# Designing a minibinder against a Hyphomicrobiales response regulator

A phenylalanine on one of the target's helices, met by several binder side chains at once, is the landmark of this site. The target is a response regulator from Hyphomicrobiales (possibly a single domain of it), and the binder is a helical protein of 93 residues.

Target sequence: MSSTDQLDRSMRLCLIADRSDLSRRDLARLMAARGYTVVTVATGADLLHEAKLLQPALMLVGTHLTDESGICAISRVRQTRVVGHPAVLYVAQGLASDTAFDAVVAGADDYIAQPFDGDMLDFKLTQLAARGRLVGEPALQTDAATPNLRLVRRA

Starting binder: SSRRRKLLARFFVQSIFDYVDFLDRLKKRGRSNRRRERIAAERAKEVVDQFVESGGPSEEERELLARIREAIERLDAEEARRLARELEEAVDR

The predicted pose of the binder on its target:
Amino acid sequence: MSSTDQLDRSMRLCLIADRSDLSRRDLARLMAARGYTVVTVATGADLLHEAKLLQPALMLVGTHLTDESGICAISRVRQTRVVGHPAVLYVAQGLASDTAFDAVVAGADDYIAQPFDGDMLDFKLTQLAARGRLVGEPALQTDAATPNLRLVRRA
Amino acid sequence: SSRRRKLLARFFVQSIFDYVDFLDRLKKRGRSNRRRERIAAERAKEVVDQFVESGGPSEEERELLARIREAIERLDAEEARRLARELEEAVDR
Repeated sequence: MSSTDQLDRSMRLCLIADRSDLSRRDLARLMAARGYTVVTVATGADLLHEAKLLQPALMLVGTHLTDESGICAISRVRQTRVVGHPAVLYVAQGLASDTAFDAVVAGADDYIAQPFDGDMLDFKLTQLAARGRLVGEPALQTDAATPNLRLVRRA
Repeated sequence: SSRRRKLLARFFVQSIFDYVDFLDRLKKRGRSNRRRERIAAERAKEVVDQFVESGGPSEEERELLARIREAIERLDAEEARRLARELEEAVDR
């Protein structure tokens, strides 16, 4: 197998925003297991800053950030027109469909309602890829370690 | 507004499809995991109930939602999907 295959699997960066330490850690573990390089933040200000700097492929944005709601942070990221137009998955607390709808109106590509397991996460990621929002999303890799970029951790 | 109300209805219909399709995927994997199927079915029923509680569905749409809920209760993802397509058509009218 050639180095071209390894280059075609370019680093996939996931930026996670949630005010909860536990939520950030749990989401980071789930996404790292799927081959993402993960950066986590607790504030909407840091989300916007890191989105501009890192140009993530995917953002997971929780309902509550330290400084604002996740919905407001999504709206601000979309209004800023971050280069690459990252895919955004809103992480909803339960099936409060009105907040999930508002997140989609604000610019999220989809939502995922807590609590969820890896099967639901994989289903949502597959749907995002099928909609063209995640380029080249592979299934979990079982045979070789996925190359991983160094993470810059904030808050 | 009627535009926002229609967008919300389409959002609910898509959410119902997503959970029904997820339930179908769980059932077709050949893995006996009734707990995960039951959890997926409960989530799907919750989305149906949220749509009904929103007050937006018409009488026709509420009848379809009740039938969708019954199909989900029976873990009948194929029937639930068929009814969800009828619901989508009703919403788009």

That phenylalanine is the target's F101. The binder's first helix runs past it toward the target's M120 and F123, while its second helix lies against the target's loop residue L95.

Every structure and outcome here is a computer's prediction, not a laboratory result. Each round makes replacements in the baseline, the best design so far, and compares the variant with it.

## Round 1

Q: Is predicted binding to the target diminished in the D18S/D21N variant?

A: Yes, greatly, so the baseline stays. Both positions are on the binder's first helix. D18 forms a salt bridge with the target's K124 and a hydrogen bond with Q127, despite lying near the negative D110. S18 hydrogen-bonds to K124 and Q127 but has no charge. N21 rests against the target's F123, as D21 does, and the pose shifts. Losing the salt bridge may be costly, though either replacement could contribute.

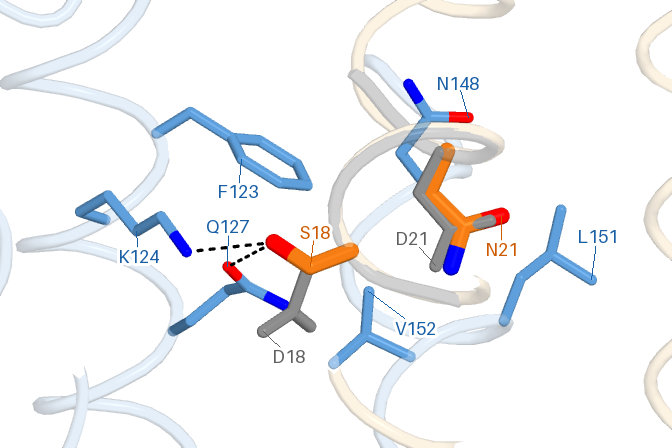
D18S/D21N near the target's F123, K124 and Q127, with the old binder laid onto the new pose; old side chains are gray, new ones orange and target residues blue. The close-ups each come from a single predicted structure, whose polar contacts are dashed; the discussion ignores those that don't recur across predictions.

## Round 2

Q: Does R3L/L7N weaken or strengthen modelled binding?

A: It weakens it sharply, and the variant is dropped. Position 3, at the start of the binder's first helix, has no lasting contact as arginine or leucine. Position 7 lies against the target's F101 as either leucine or asparagine. The contacts do not explain so large a loss.

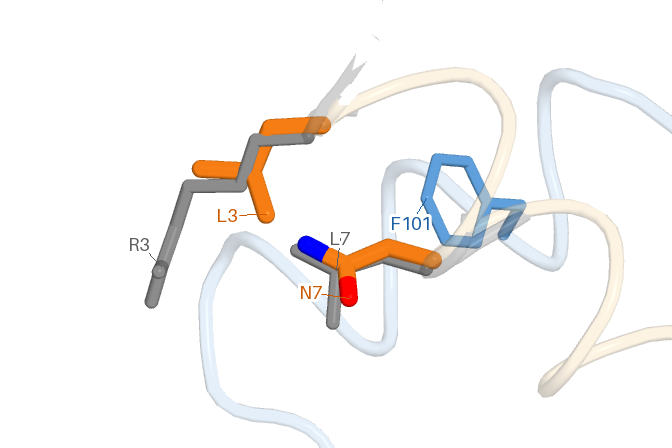
L7N/R3L shown with the target's F101.

## Round 3

Q: Compare the L7N/D21N variant with the baseline: which is predicted to bind more tightly?

A: The baseline, by a wide margin, and it stays. Its L7 meets the target's F101 and its D21 meets F123, so the replacements affect both ends of the contact along the first helix. The variant cannot be placed on the target with confidence, leaving its contacts unknown. Both designs containing D21N fare badly, but neither tests it alone.

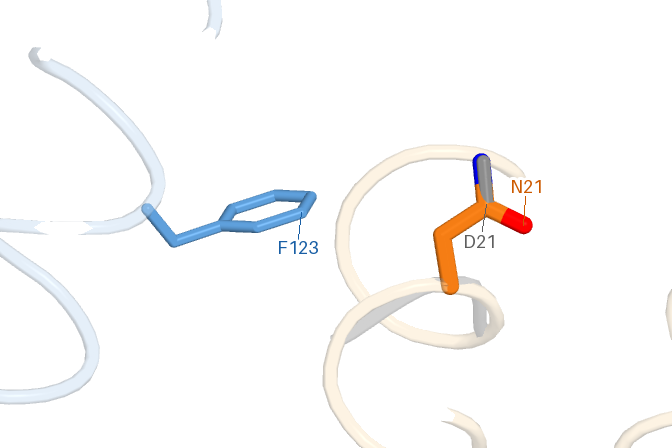
D21N beside the target's F123, with the variant laid onto the earlier design's pose.

## Round 4

Q: Going by the prediction, would you keep the L8V/F11I variant or drop it?

A: Drop it; predicted binding suffers badly. On the baseline's first helix, L8 presses against the target's F101, and F11 sits among A100, F101, V104 and Y111. No reliable pose emerges for the variant. Valine and isoleucine are still hydrophobic, but they are smaller than the residues they replace and branch next to the backbone. They may fill this patch poorly or make the helix less stable.

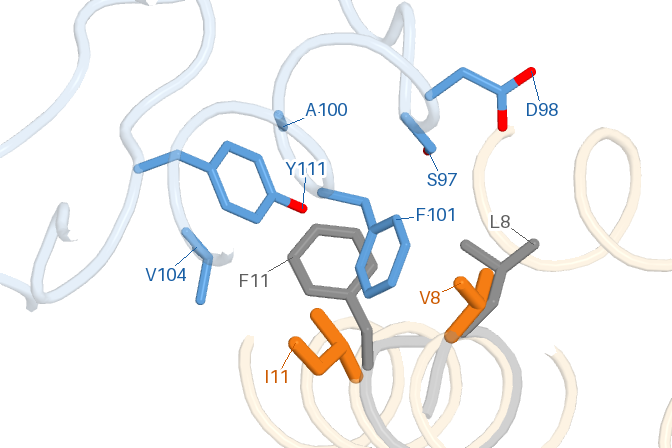
F11I/L8V near the target's A100, F101, V104 and Y111, with the variant laid onto the earlier design's pose.

## Round 5

Q: Is R25W/A77V likely to be harmful to binding?

A: No, it is predicted to be beneficial, and the variant becomes the baseline. On the binder's first helix, R25 touches only the target's F123, whereas W25 spreads across D119, D122 and F123. Position 77, on the fourth helix, stays clear of the target before and after. The binder's Q50 also gains a hydrogen bond to the backbone of the target's A96. Tryptophan's broad ring is a plausible source of the gain, but A77V could help by acting on the binder's own fold.

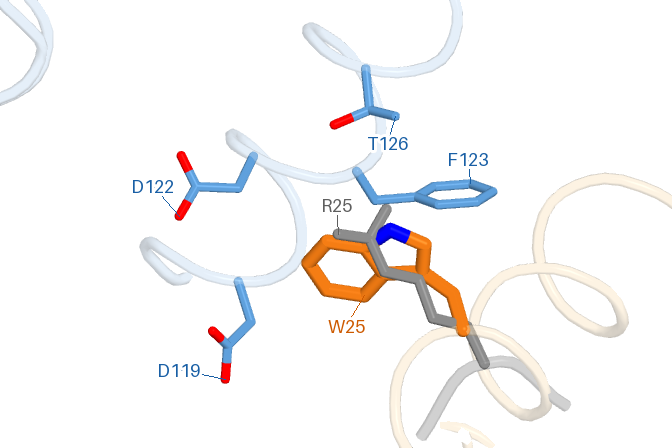
R25W with the target's D119, D122 and F123, the old binder laid onto the new pose.

## Round 6

Q: Is computed binding diminished in the R10I/Q50E variant?

A: No, it is about the same, so the baseline is retained. Position 10, on the binder's first helix, makes no steady contact in either form. On the second helix, Q50 lies against the target's L95 and A96 and hydrogen-bonds to the A96 backbone. E50, which lacks glutamine's amide donor, only grazes L95, A96 and S97 in a shifted pose. That hydrogen bond therefore seems dispensable.

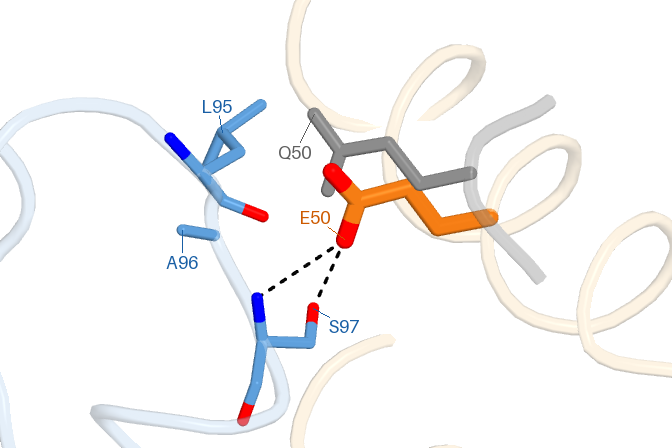
Q50E beside the target's L95, A96 and S97.

## Round 7

Q: Does L7N/R43D weaken or strengthen predicted binding?

A: It strengthens it, and this variant is the new baseline. The binder's N7 keeps leucine's contact with the target's F101. On the second helix, R43 touches the target's L95 and hydrogen-bonds to the backbone of A113 and P115; the shorter D43 keeps only the L95 contact. The pose shifts, the binder's Q50 moves its backbone hydrogen bond from A96 to L95, and the binder's R31 loses a salt bridge with D119.

These contacts offer no clear reason for the gain, though the binder may seat better without the long arginine. L7N also appears in rounds 2 and 3, so its effect must be judged alongside the replacements that accompany it.

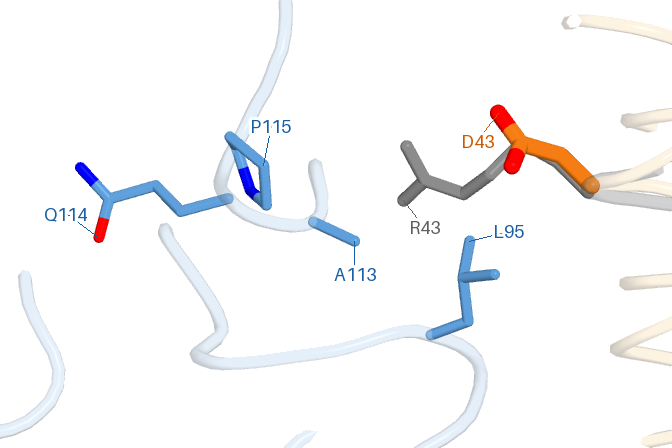
R43D with the target's L95, A113, Q114 and P115.

## Round 8

Q: Compare the F11R/Y19F variant with the baseline: which binds more tightly in the prediction?

A: The baseline does, by far, and it is kept. The binder's F11 nestles against the target's A100, F101 and Y111. R11 still touches F101 but turns toward D98 and D102, forming a backbone hydrogen bond with the former and a salt bridge with the latter. Farther along the helix, F19 keeps tyrosine's contacts with the target's L95 and M120.

The pose shifts, the binder's R4 and N7 leave F101, and R4 loses its own bridge to D102. Its S15 and D18 gain hydrogen bonds, but the new polar contacts apparently cannot make up for the lost packing. With round 4, this suggests that position 11 suits an aromatic ring.

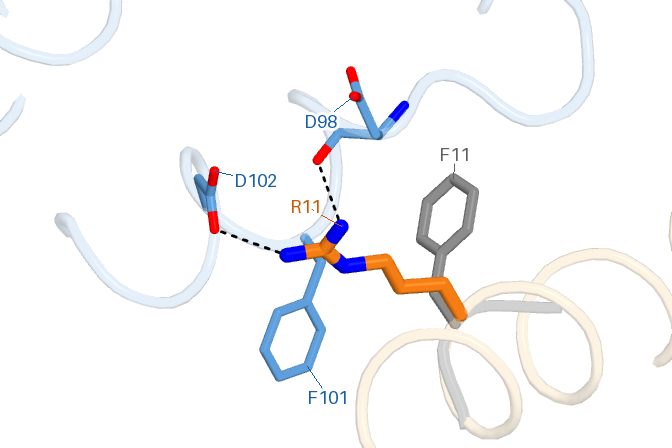
F11R with the target's D98, F101 and D102, the old binder laid onto the new pose.

## Round 9

Q: Would you keep the R4Q/D18N variant or drop it, given its computed binding?

A: Drop it; computed binding suffers. The binder's R4 lies along the target's F101 and pairs with D102, while Q4 makes no lasting contact. N18 merely brushes the target's F123, K124 and Q127, giving up aspartate's salt bridge and hydrogen bond. The binder's Q50 also loses its bond to the L95 backbone. Neutralizing both positions removes charge pairs at widely separated points, a likely cause of the decline.

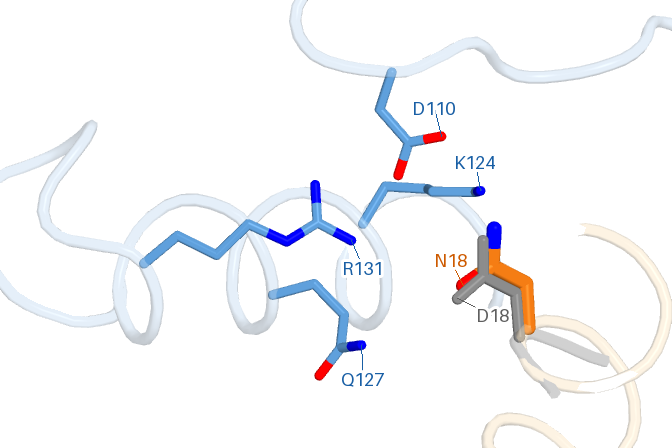
D18N among the target's D110, K124, Q127 and R131.

## Round 10

Q: Is F22Y/L26M likely to be harmful to binding?

A: Yes, the prediction is for weaker binding, so the baseline stands. On the binder's first helix, Y22 keeps phenylalanine's contacts with the target's D119, M120 and F123 and adds a hydrogen bond to the M120 backbone. M26 loses leucine's contact with D119, although the binder's R31 and R36 gain contacts there. Burying a hydroxyl may cost more than its bond repays, or the loss of L26 may be responsible.

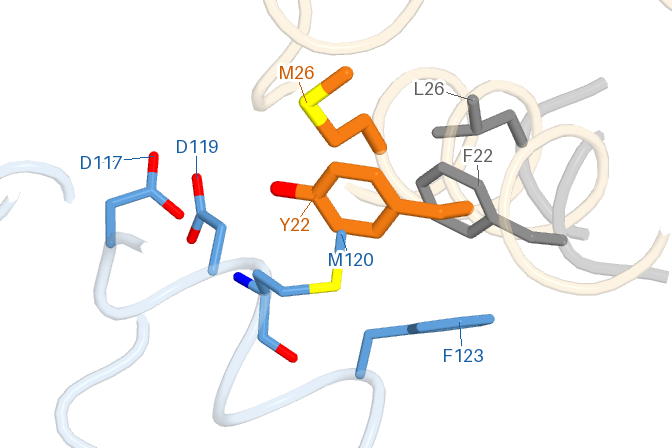
F22Y/L26M with the target's D117, D119, M120 and F123.

## Round 11

Q: Is modelled binding diminished in the R4K/D18N variant?

A: Yes, and the variant is set aside. The binder's K4 is still positive, yet it scarcely reaches the target's F101 and does not reproduce arginine's salt bridge with D102. N18 hydrogen-bonds to the target's K124, but the salt bridge there and the bond to Q127 are gone. Arginine's length and flat tip may matter as well as its charge, although D18N, shared with round 9, could account for both results.

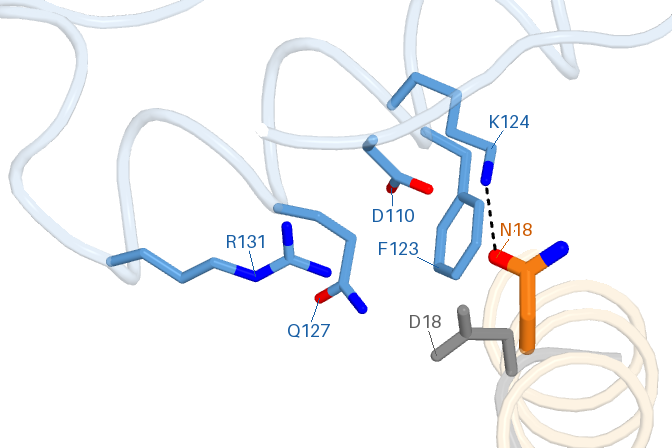
D18N with the target's D110, F123, K124, Q127 and R131.

## Round 12

Q: Does F12W/F22R weaken or strengthen the predicted interaction?

A: It weakens it, leaving the baseline in place. The binder's W12 touches the target's A96, just as F12 does. R22 stays against the target's M120 and F123 but trades the D119 contact for a salt bridge with D117. Meanwhile the binder's R36 loses its bridge to D117, R31 replaces R29 at D119, and Q50 loses its backbone bond. The new arginine may simply compete for an acid that already has a partner, while suiting the nonpolar surface less well than phenylalanine.

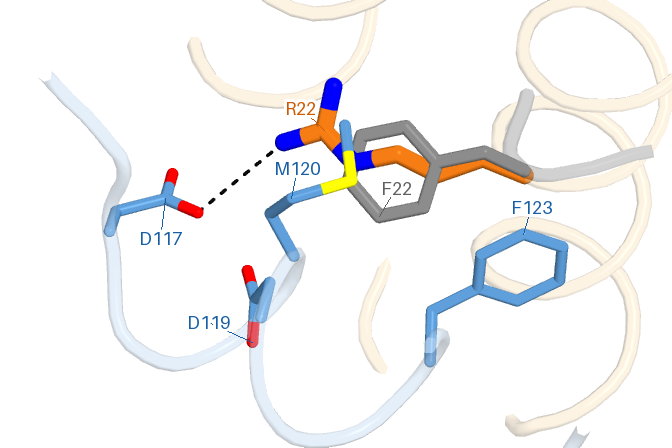
F22R with the target's D117, D119, M120 and F123.

## Round 13

Q: Compare the F12M/R36K variant with the baseline: which is expected to bind more tightly?

A: Neither; they look equivalent, and the baseline carries on. The binder's M12 preserves phenylalanine's contact with the target's A96. On the second helix, R36 bridges to the target's D117 and D119, whereas K36 pairs only with D119. A flexible hydrophobic side chain seems adequate at 12, as does lysine's charge at 36.

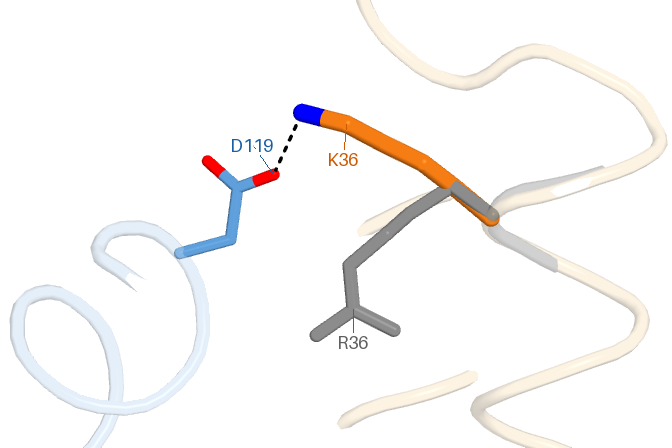
R36K with the target's D119, the old binder laid onto the new pose.

## Round 14

Q: On predicted binding, would you keep the Y19W/E46Y variant or drop it?

A: Drop it; the prediction worsens. W19, on the binder's first helix, meets the target's L95 and M120 as tyrosine does. Y46, on the second, meets L95 as glutamate does. The binder's R31 takes over from R29 at the target's D119, and Q50 loses its bond to the L95 backbone. The larger rings gain no new partners and may crowd the space around L95.

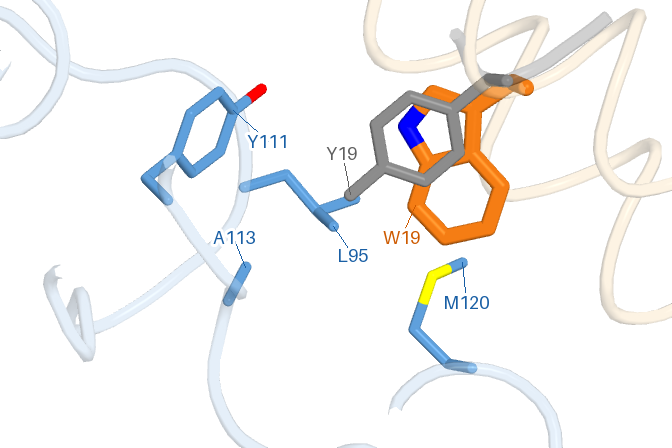
Y19W with the target's L95, Y111, A113 and M120.

## Round 15

Q: Is D21S/R36F likely to be harmful to binding?

A: Yes, it is predicted to be harmful, and it is not carried forward. The binder's S21 still touches the target's F123. F36 cannot form arginine's salt bridges with the target's D117 and D119, and only skims D117. The binder's F11 and S15 gain packing against V104 and Y111, evidently too little to compensate. Set beside round 13, this suggests that position 36 benefits from a positive charge, though the loss of D21 may also count.

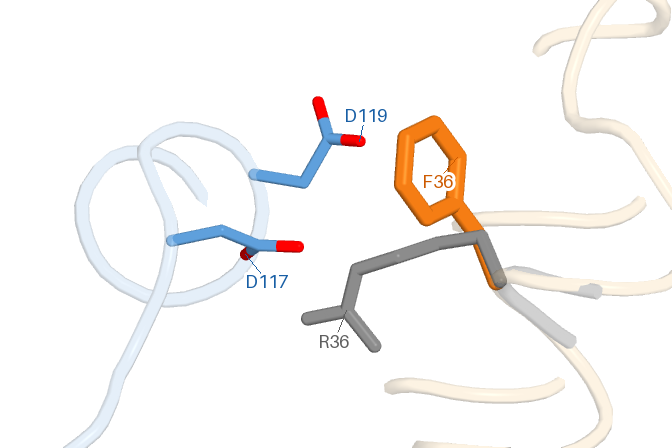
R36F with the target's D117 and D119, the old binder laid onto the new pose.

## Round 16

Q: Is predicted binding diminished in the N7L/W25Y variant?

A: No, it is essentially undiminished, and the baseline remains. The binder's restored L7 touches the target's F101 as N7 does. Y25 keeps tryptophan's contact with the target's F123 but not with D119 or D122, and the binder's F11 gains V104. Unless the replacements offset each other, position 7 accepts either residue and a smaller ring suffices at 25.

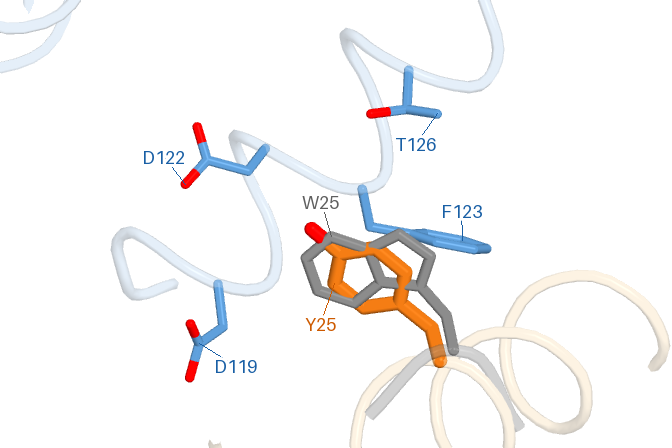
W25Y with the target's D119, D122, F123 and T126.

## What the target wants from a binder

The best design is the round 7 variant, carrying L7N/R25W/R43D/A77V. It is predicted to bind far better than the starting binder, and its interface is modelled with confidence.

Final binder: SSRRRKNLARFFVQSIFDYVDFLDWLKKRGRSNRRRERIAAEDAKEVVDQFVESGGPSEEERELLARIREAIERLDVEEARRLARELEEAVDR

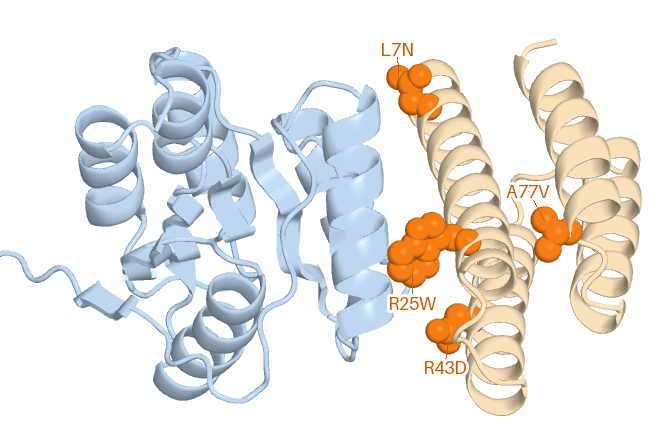
The whole final complex, with the target pale blue, the binder pale orange and side chains that differ from the start as orange spheres.

Because the replacements come in pairs, preferences at single positions are inferences. The predictions favor nonpolar packing along the binder's first helix: L8 and F11 at the target's F101 patch, Y19 against L95 and M120, and F22 with an aromatic residue at 25 against F123.

They also favor matched charges around that packing: the binder's R4 facing the target's D102, D18 facing K124, and a positive residue at 36 facing D117 and D119. Near the target's L95, the short D43 accompanies a predicted gain. Binder positions 7, 12 and 50 appear more tolerant, and D21 is best retained, since every variant that replaces it fares worse.

The predictions argue against neutralizing the binder's salt-bridging residues, putting smaller branched side chains at 8 and 11, replacing F11 or F22 with arginine, and enlarging 19 and 46 together. A new hydrogen bond or salt bridge is not enough to recommend a design, especially when it displaces existing contacts.